A nanobody against a blue copper domain

The starting design is a nanobody of 119 residues, set against loops of a blue (type 1) copper domain-containing protein from Betaproteobacteria. Structures and outcomes alike are computed, so every effect on binding is a prediction.

Target sequence: MQFKPAALTVKRGDRVVWVNRDVVPHNATADKAFASPAIAPGASWATTVSKPGQHAYVCTLHPMMKATLAVK

Starting nanobody: QVKLEESGGGLVQAGRSLRLSCAASEHLDSFDYVGWFRQAPGKERESVAVIYSESDKKSYADSVKGRFTISRDNAKKTLYLQMNSLKPEDTAVYYCAAMSLYRGEQDSWGQGTQVTVSS

A model of the two together, with the target as the first chain:
């Protein structure tokens, strides 16, 4: 139960895809930046990132899961 | 909040078997899913096996498929993990959990039981 990679750097306008390869649902939630729905096992969710900066995000279903998305 | 207590851990040789039990203070089918998770030293906690309450679907991490079997006895409020063909890589603290699909703060975790597999 972790985000891989735990830190990712992308450019504004990039499409970022979260793929759930676990056996439980997860989400990716960054306060004021993006919030996925629950991503079922084997499913994926994508968003276009437009706001530059460092965005800490978590799985709200498993708050121990944390990562950072850096948008340049 | 449900109380969960794991038992059955220990030190075993590779290739041997262990059976873990988890006693719950409430009926297990009142949660969205229940399961076994593990954490090895210096690693993140990982899912091992889960049972979804509505569908009775059982799902296993790839690393344990064919070796581990999750089961439950709802009358005894007990969740089990049969662990066969144990490997040193299975060495971890094993946690029982009763979980929500939608709200992580409603999840309950046991204290954990140590499983150590020697080569």
């Amino acid at each position: 139960m972790q985000f891989k990679p735990a830190a990712l750097t992308v450019k504004r306008g990039d499409r970022v895809v979260w793929v759930n390869r676990d056996v439980v649902p997860h989400n990716a939630t960054a306060d004021k930046a993006f919030a996925s729905p629950a991503i079922a096992p084997g499913a994926s969710w994508a968003t276009t990132v437009s706001k530059p900066g460092q965005h800490a995000y978590v799985c709200t279903l498993h708050p121990m899961m944390k990562a950072t998305l850096a948008v340049k | 909040q449900v109380k969960l207590e794991e038992s059955g851990g220990g030190l075993v040789q590779a290739g041997r078997s262990l059976r873990l039990s988890c006693a719950a203070s409430e009926h297990l089918d009142s949660f969205d899913y229940v399961g076994w998770f593990r954490q090895a030293p210096g690693k993140e906690r990982e899912s091992v096996a889960v049972i979804y309450s509505e569908s009775d679907k059982k799902s296993y991490a790839d690393s344990v498929k064919g070796r581990f079997t999750i089961s439950r006895d709802n009358a005894k409020k007990t969740l089990y993990l049969q662990m066969n063909s144990l490997k040193p890589e299975d060495t971890a603290v094993y946690y029982c959990a009763a979980m929500s699909l939608y709200r992580g703060e409603q999840d309950s975790w046991g204290q954990g039981t140590q499983v150590t597999v020697s080569s």

Numbering is sequential along each chain and follows no antibody scheme. The binder's Tyr33, in CDR1, rests against target Val24 and Pro25 and hydrogen-bonds to His62. From CDR2, Val50 and Ser59 meet target Val23, while Tyr52 hydrogen-bonds to its backbone. Leu101 in CDR3 lies against target Pro25.

The framework also takes part. Its Phe37 and Trp109 touch target Met1, and Phe37 reaches target Val24. Binder Glu44 meets target Gln2, Arg45 pairs its backbone with that of target Met1, and Ser47 hydrogen-bonds to target Asp22. All mutations are in the binder, and each is made on the running best, initially this design.

The mutant with Met99 to Leu and Gly104 to Arg looks like a worse binder than the running best in the model. Both positions are in CDR3, where Met99 grazes target His62 and Gly104 grazes Thr60 and Leu61. The mutant has no reliable placement on the target, so new contacts cannot be read and neither mutation can be singled out.

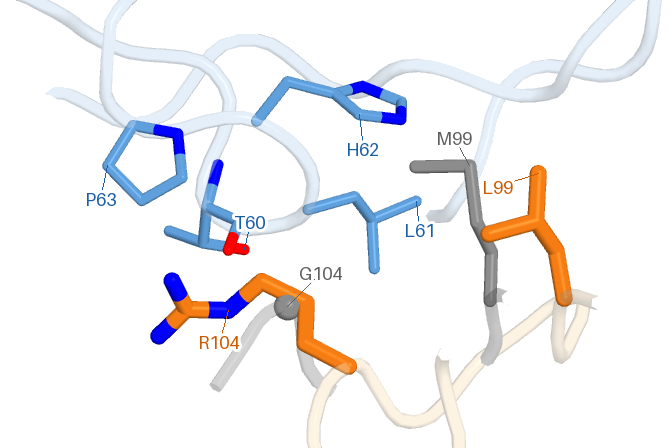
Gly104 to Arg and Met99 to Leu beside target Thr60, Leu61, His62 and Pro63, with old side chains gray, new ones orange and target residues blue. Only one of the repeated predictions is pictured each time, with dashes for its possible hydrogen bonds; a bond that most other predictions lack is treated as absent in the text.

By the model's reckoning, Val50 to Ile with Asp107 to Leu gives a weaker binder. Val50 sits against target Val23, and Asp107 in CDR3 only brushes target Leu61 and His62. Both replacements are hydrophobic and somewhat larger, and might crowd the interface, but the mutant's position is too uncertain to tell.

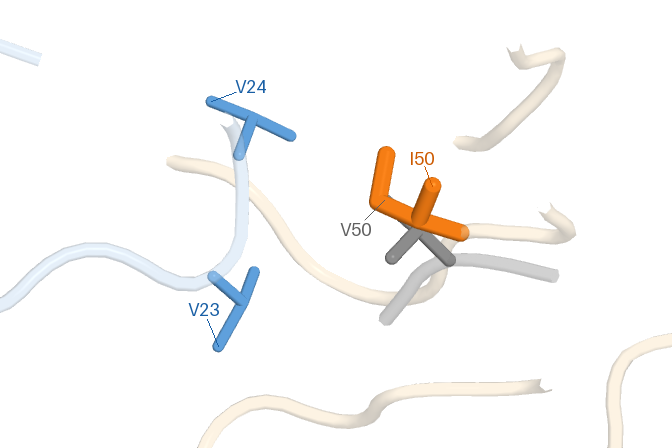
Val50 to Ile beside target Val23 and Val24.

With Val50 to Thr and Tyr102 to Phe, predicted binding comes out weaker than for the running best. Threonine brings a hydroxyl to the nonpolar contact with target Val23, while phenylalanine removes one from a CDR3 residue that skims target Leu61. No dependable arrangement emerges. Both mutants that replace Val50 fare worse, which hints that valine suits the site, though each carries a second change.

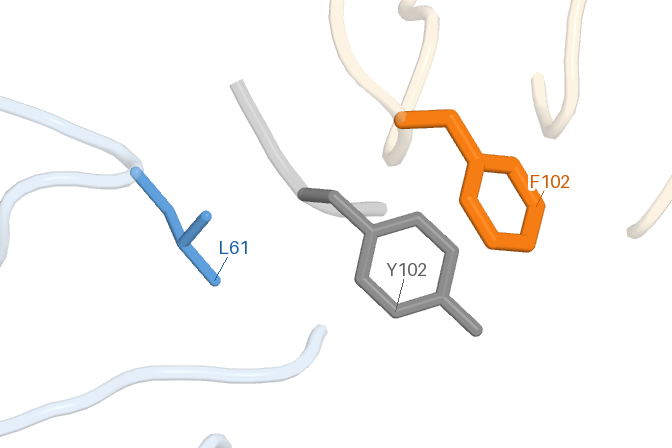
Tyr102 to Phe near target Leu61, with the mutant laid onto the earlier design's pose.

The mutant with Tyr52 to Arg and Leu101 to Phe is predicted to lose affinity. It puts a flexible, charged side chain where tyrosine bonds to the backbone of target Val23, and a ring where leucine meets target Pro25. The model cannot seat it with confidence, and the cause remains open.

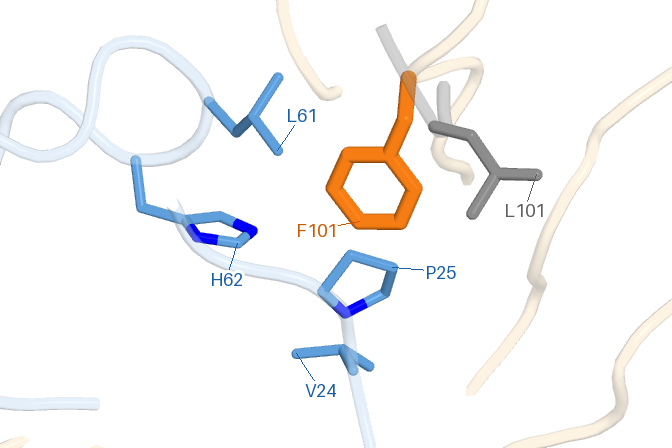
Leu101 to Phe among target Val24, Pro25, Leu61 and His62.

In this binder, Asp107 to Ala greatly boosts predicted binding. Where aspartate only brushes target Leu61 and His62, alanine forms a hydrogen bond from its own backbone to that of Leu61. Binder Leu101 moves from target Pro25 to Leu61, Val50 adds target Val24, and Arg45 settles against target Met1. A carboxylate is costly to bury beside a nonpolar surface, and a small, neutral replacement probably lets the main chains approach. This mutant becomes the running best.

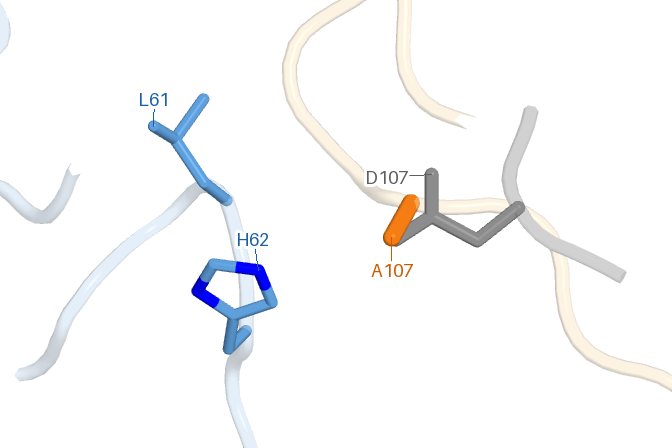
Asp107 to Ala beside target Leu61 and His62.

The mutant with Tyr33 to Gln and Leu101 to Tyr looks like a far worse binder in the prediction. Glutamine can form hydrogen bonds but lacks the ring that covers target Val24 and Pro25. Tyrosine adds bulk and polarity where Leu101 now touches target Ala38 and Leu61. Either change could account for the loss of a credible binding geometry.

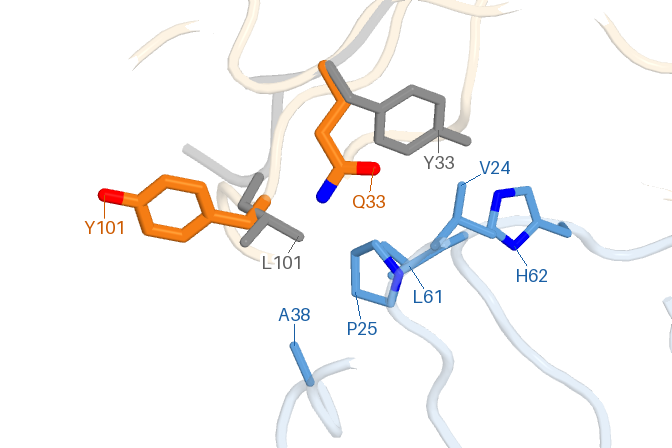
Tyr33 to Gln and Leu101 to Tyr near target Val24, Pro25, Ala38, Leu61 and His62, with the mutant laid onto the earlier design's pose.

By the model's reckoning, Leu101 to Asp with Glu105 to Asp makes a weaker binder. Leucine's contacts with target Ala38 and Leu61 shrink to a glancing touch on Leu61, while CDR3 position 105 skims that residue both before and after. Trading a hydrophobic contact for a charge is the likelier cause, although the two mutations are not separated.

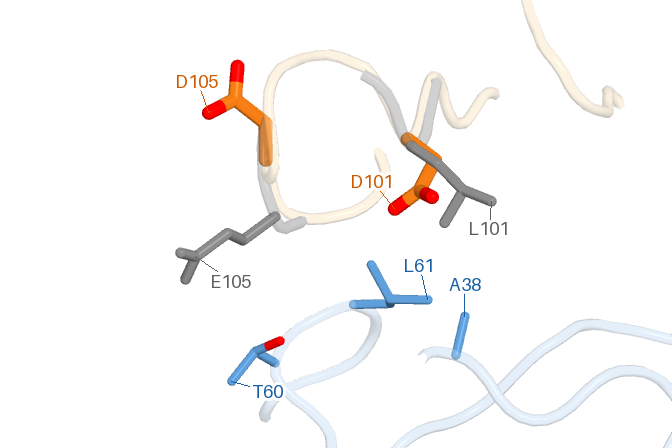
Leu101 to Asp and Glu105 to Asp near target Ala38, Thr60 and Leu61.

With Tyr52 to Gly, computed binding comes out about equal to that of the running best. The hydrogen bond to the backbone of target Val23 disappears and glycine makes no lasting contact, but binder Met99 comes to rest on target Pro25. Either the bond is worth little or the new contact compensates. The running best keeps its tyrosine.

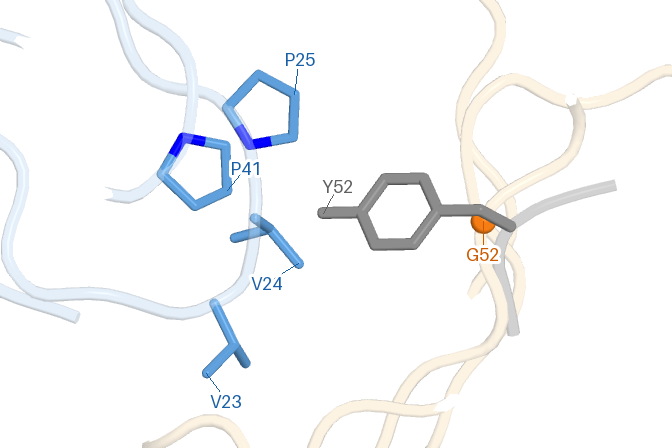
Tyr52 to Gly near target Val23, Val24, Pro25 and Pro41.

The mutant with Tyr33 to Asn and Ser59 to Arg is expected to lose much of its affinity. Asparagine is probably too short to both cover target Val24 and Pro25 and reach His62, and arginine brings a long, charged group to target Val23. The modeled complex is too doubtful to divide the loss between them.

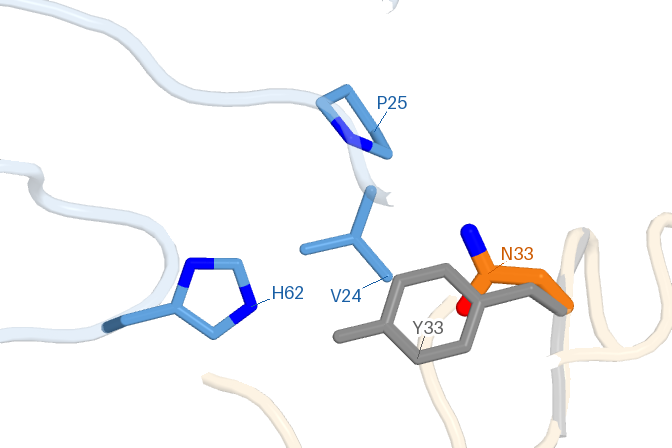
Tyr33 to Asn near target Val24, Pro25 and His62, with the mutant laid onto the earlier design's pose.

In this binder, Leu101 to Ser with Ala107 to Lys sharply reduces predicted binding. Serine gives up the hydrophobic bulk that meets target Ala38 and Leu61, and lysine puts a charge where the binder's backbone pairs with Leu61. Both plausibly weaken the hold of CDR3, and the mutant finds no convincing seat.

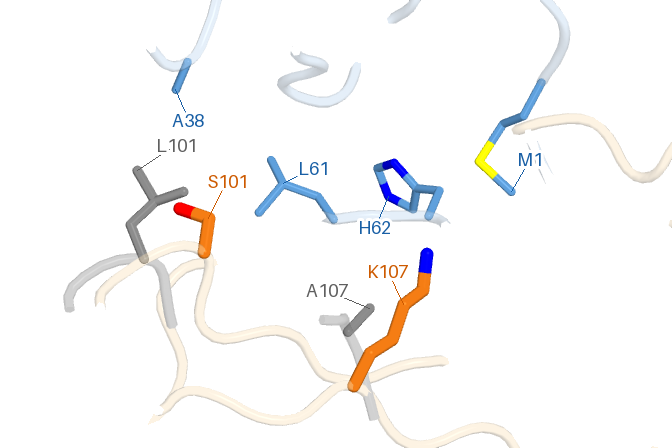
Ala107 to Lys and Leu101 to Ser near target Met1, Ala38, Leu61 and His62.

The mutant with Ser59 to Ala and Met99 to Leu looks like a better binder in the model. Alanine keeps the contact with target Val23 while shedding a hydroxyl. Methionine only grazes target Pro25 and Leu61, whereas leucine sits firmly against Leu61, and binder Gln106 joins it there. Both changes suit nonpolar neighbors, so the credit cannot be assigned. Leu99 also appears in the weaker Arg104 mutant, so its company evidently matters. Both mutations enter the running best.

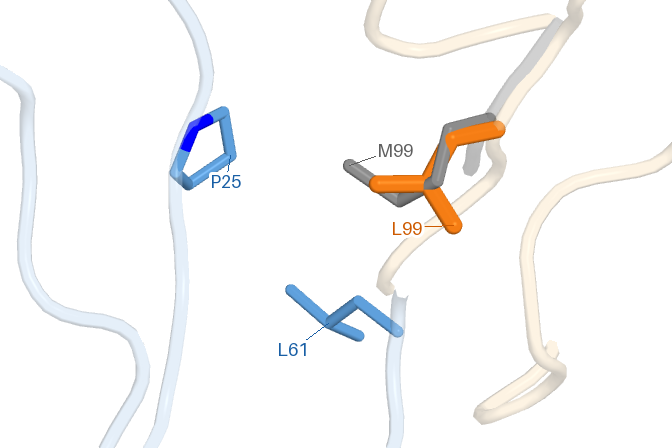
Met99 to Leu beside target Pro25 and Leu61.

By the model's reckoning, the Tyr33 to Phe mutant is a far weaker binder. The ring that lies against target Val24 and Pro25 remains, and only the hydroxyl is removed, yet the complex no longer takes a trustworthy form. This suggests that the hydrogen bond to target His62 is central to the interface.

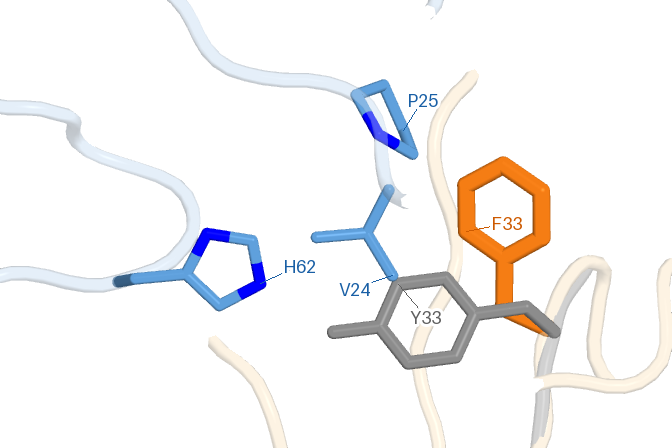
Tyr33 to Phe near target Val24, Pro25 and His62, with the mutant laid onto the earlier design's pose.

With Tyr33 to Ile, modeled binding comes out far weaker. Isoleucine is nonpolar like target Val24 and Pro25, but its side chain cannot hydrogen-bond to His62, and the placement is again unreliable. Taken with the phenylalanine, glutamine and asparagine mutants, this implies a need for ring and hydroxyl together.

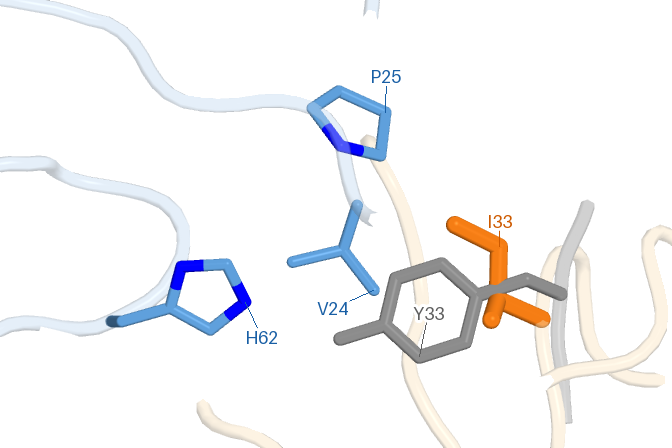
Tyr33 to Ile near target Val24, Pro25 and His62.

The Leu101 to Phe mutant keeps its predicted affinity. Leucine at this stage touches target Leu61, and the ring extends that contact to Pro25 and Ala38. The wider footprint brings no evident gain, for reasons the contacts do not reveal. Phenylalanine is tolerated in this background, but the running best retains leucine.

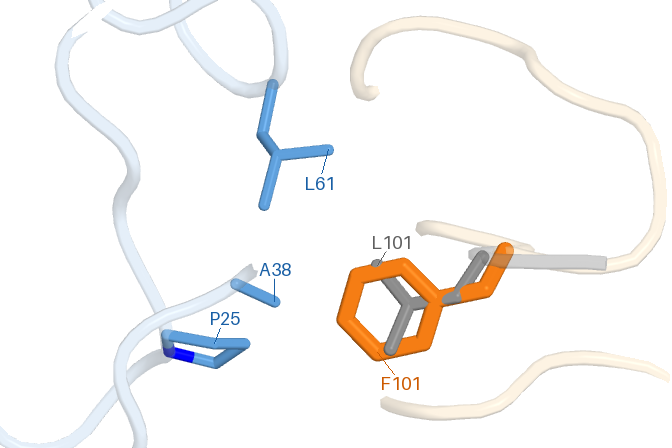
Leu101 to Phe beside target Pro25, Ala38 and Leu61.

In this binder, Tyr52 to Trp reduces computed binding. Tyrosine bonds to the backbone of target Val23 and here also touches Pro25. Tryptophan keeps Pro25 and adds target Pro41 but loses the bond. Since glycine gives up that bond without apparent cost, an awkward fit of the larger ring is the more plausible explanation.

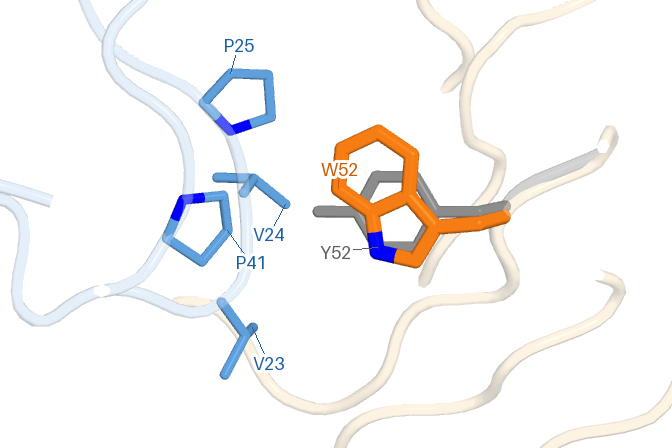
Tyr52 to Trp near target Val23, Val24, Pro25 and Pro41.

The mutant with Asp29 to Ser and Gln106 to Pro looks like a better binder in the prediction. Position 29, in CDR1, has no persistent target contact in either form. In CDR3, Gln106 touches target Leu61 and Pro63, and proline keeps only Pro63, so the contacts do not explain the gain. Proline may stiffen the loop next to Ala107, but the removal of the charge at position 29 could also contribute. Both mutations are kept.

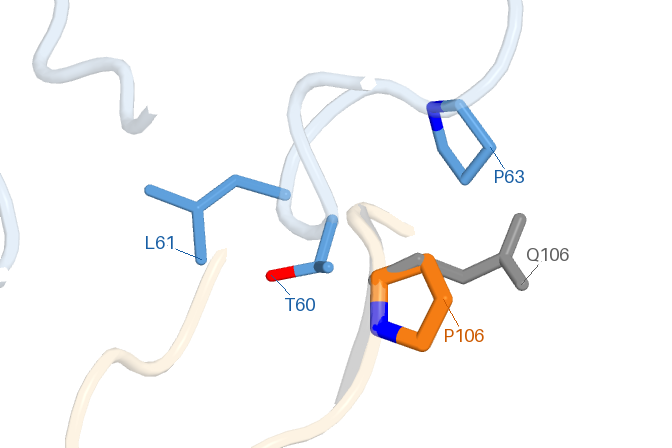
Gln106 to Pro beside target Thr60, Leu61 and Pro63.

This last mutant is the best design overall, carrying Asp29 to Ser, Ser59 to Ala, Met99 to Leu, Gln106 to Pro and Asp107 to Ala. It is predicted to bind far better than the starting design, and its interface is modeled with confidence.

Final nanobody: QVKLEESGGGLVQAGRSLRLSCAASEHLSSFDYVGWFRQAPGKERESVAVIYSESDKKAYADSVKGRFTISRDNAKKTLYLQMNSLKPEDTAVYYCAALSLYRGEPASWGQGTQVTVSS

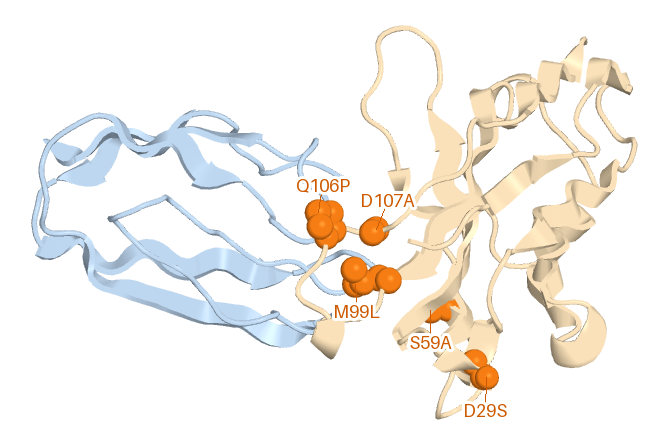
The whole final complex, with the target pale blue, the binder pale orange and side chains that differ from the start shown as orange spheres.

For this target, the predictions favor a largely nonpolar face with well-placed hydrogen bonds. Binder position 33 calls for tyrosine, which covers target Val24 and Pro25 and bonds to His62. Around target Leu61, they favor alanine at binder position 107 for backbone pairing, leucine at 99, and leucine or phenylalanine at 101, with Pro106 against target Pro63. Target Val23 is well served by the compact Val50 and Ala59, while position 52 accepts tyrosine or glycine. Binder Phe37, Glu44, Arg45, Ser47 and Trp109 hold target Met1, Gln2, Asp22, Val24 and Met64, though these framework positions are never varied.

The predictions argue against replacing Tyr33, against tryptophan at position 52 and against aspartate at 107. More tentatively, because the evidence comes from paired mutations, they disfavor replacing Val50, putting polar side chains at 101, and adding charge beside target Val23 or Leu61.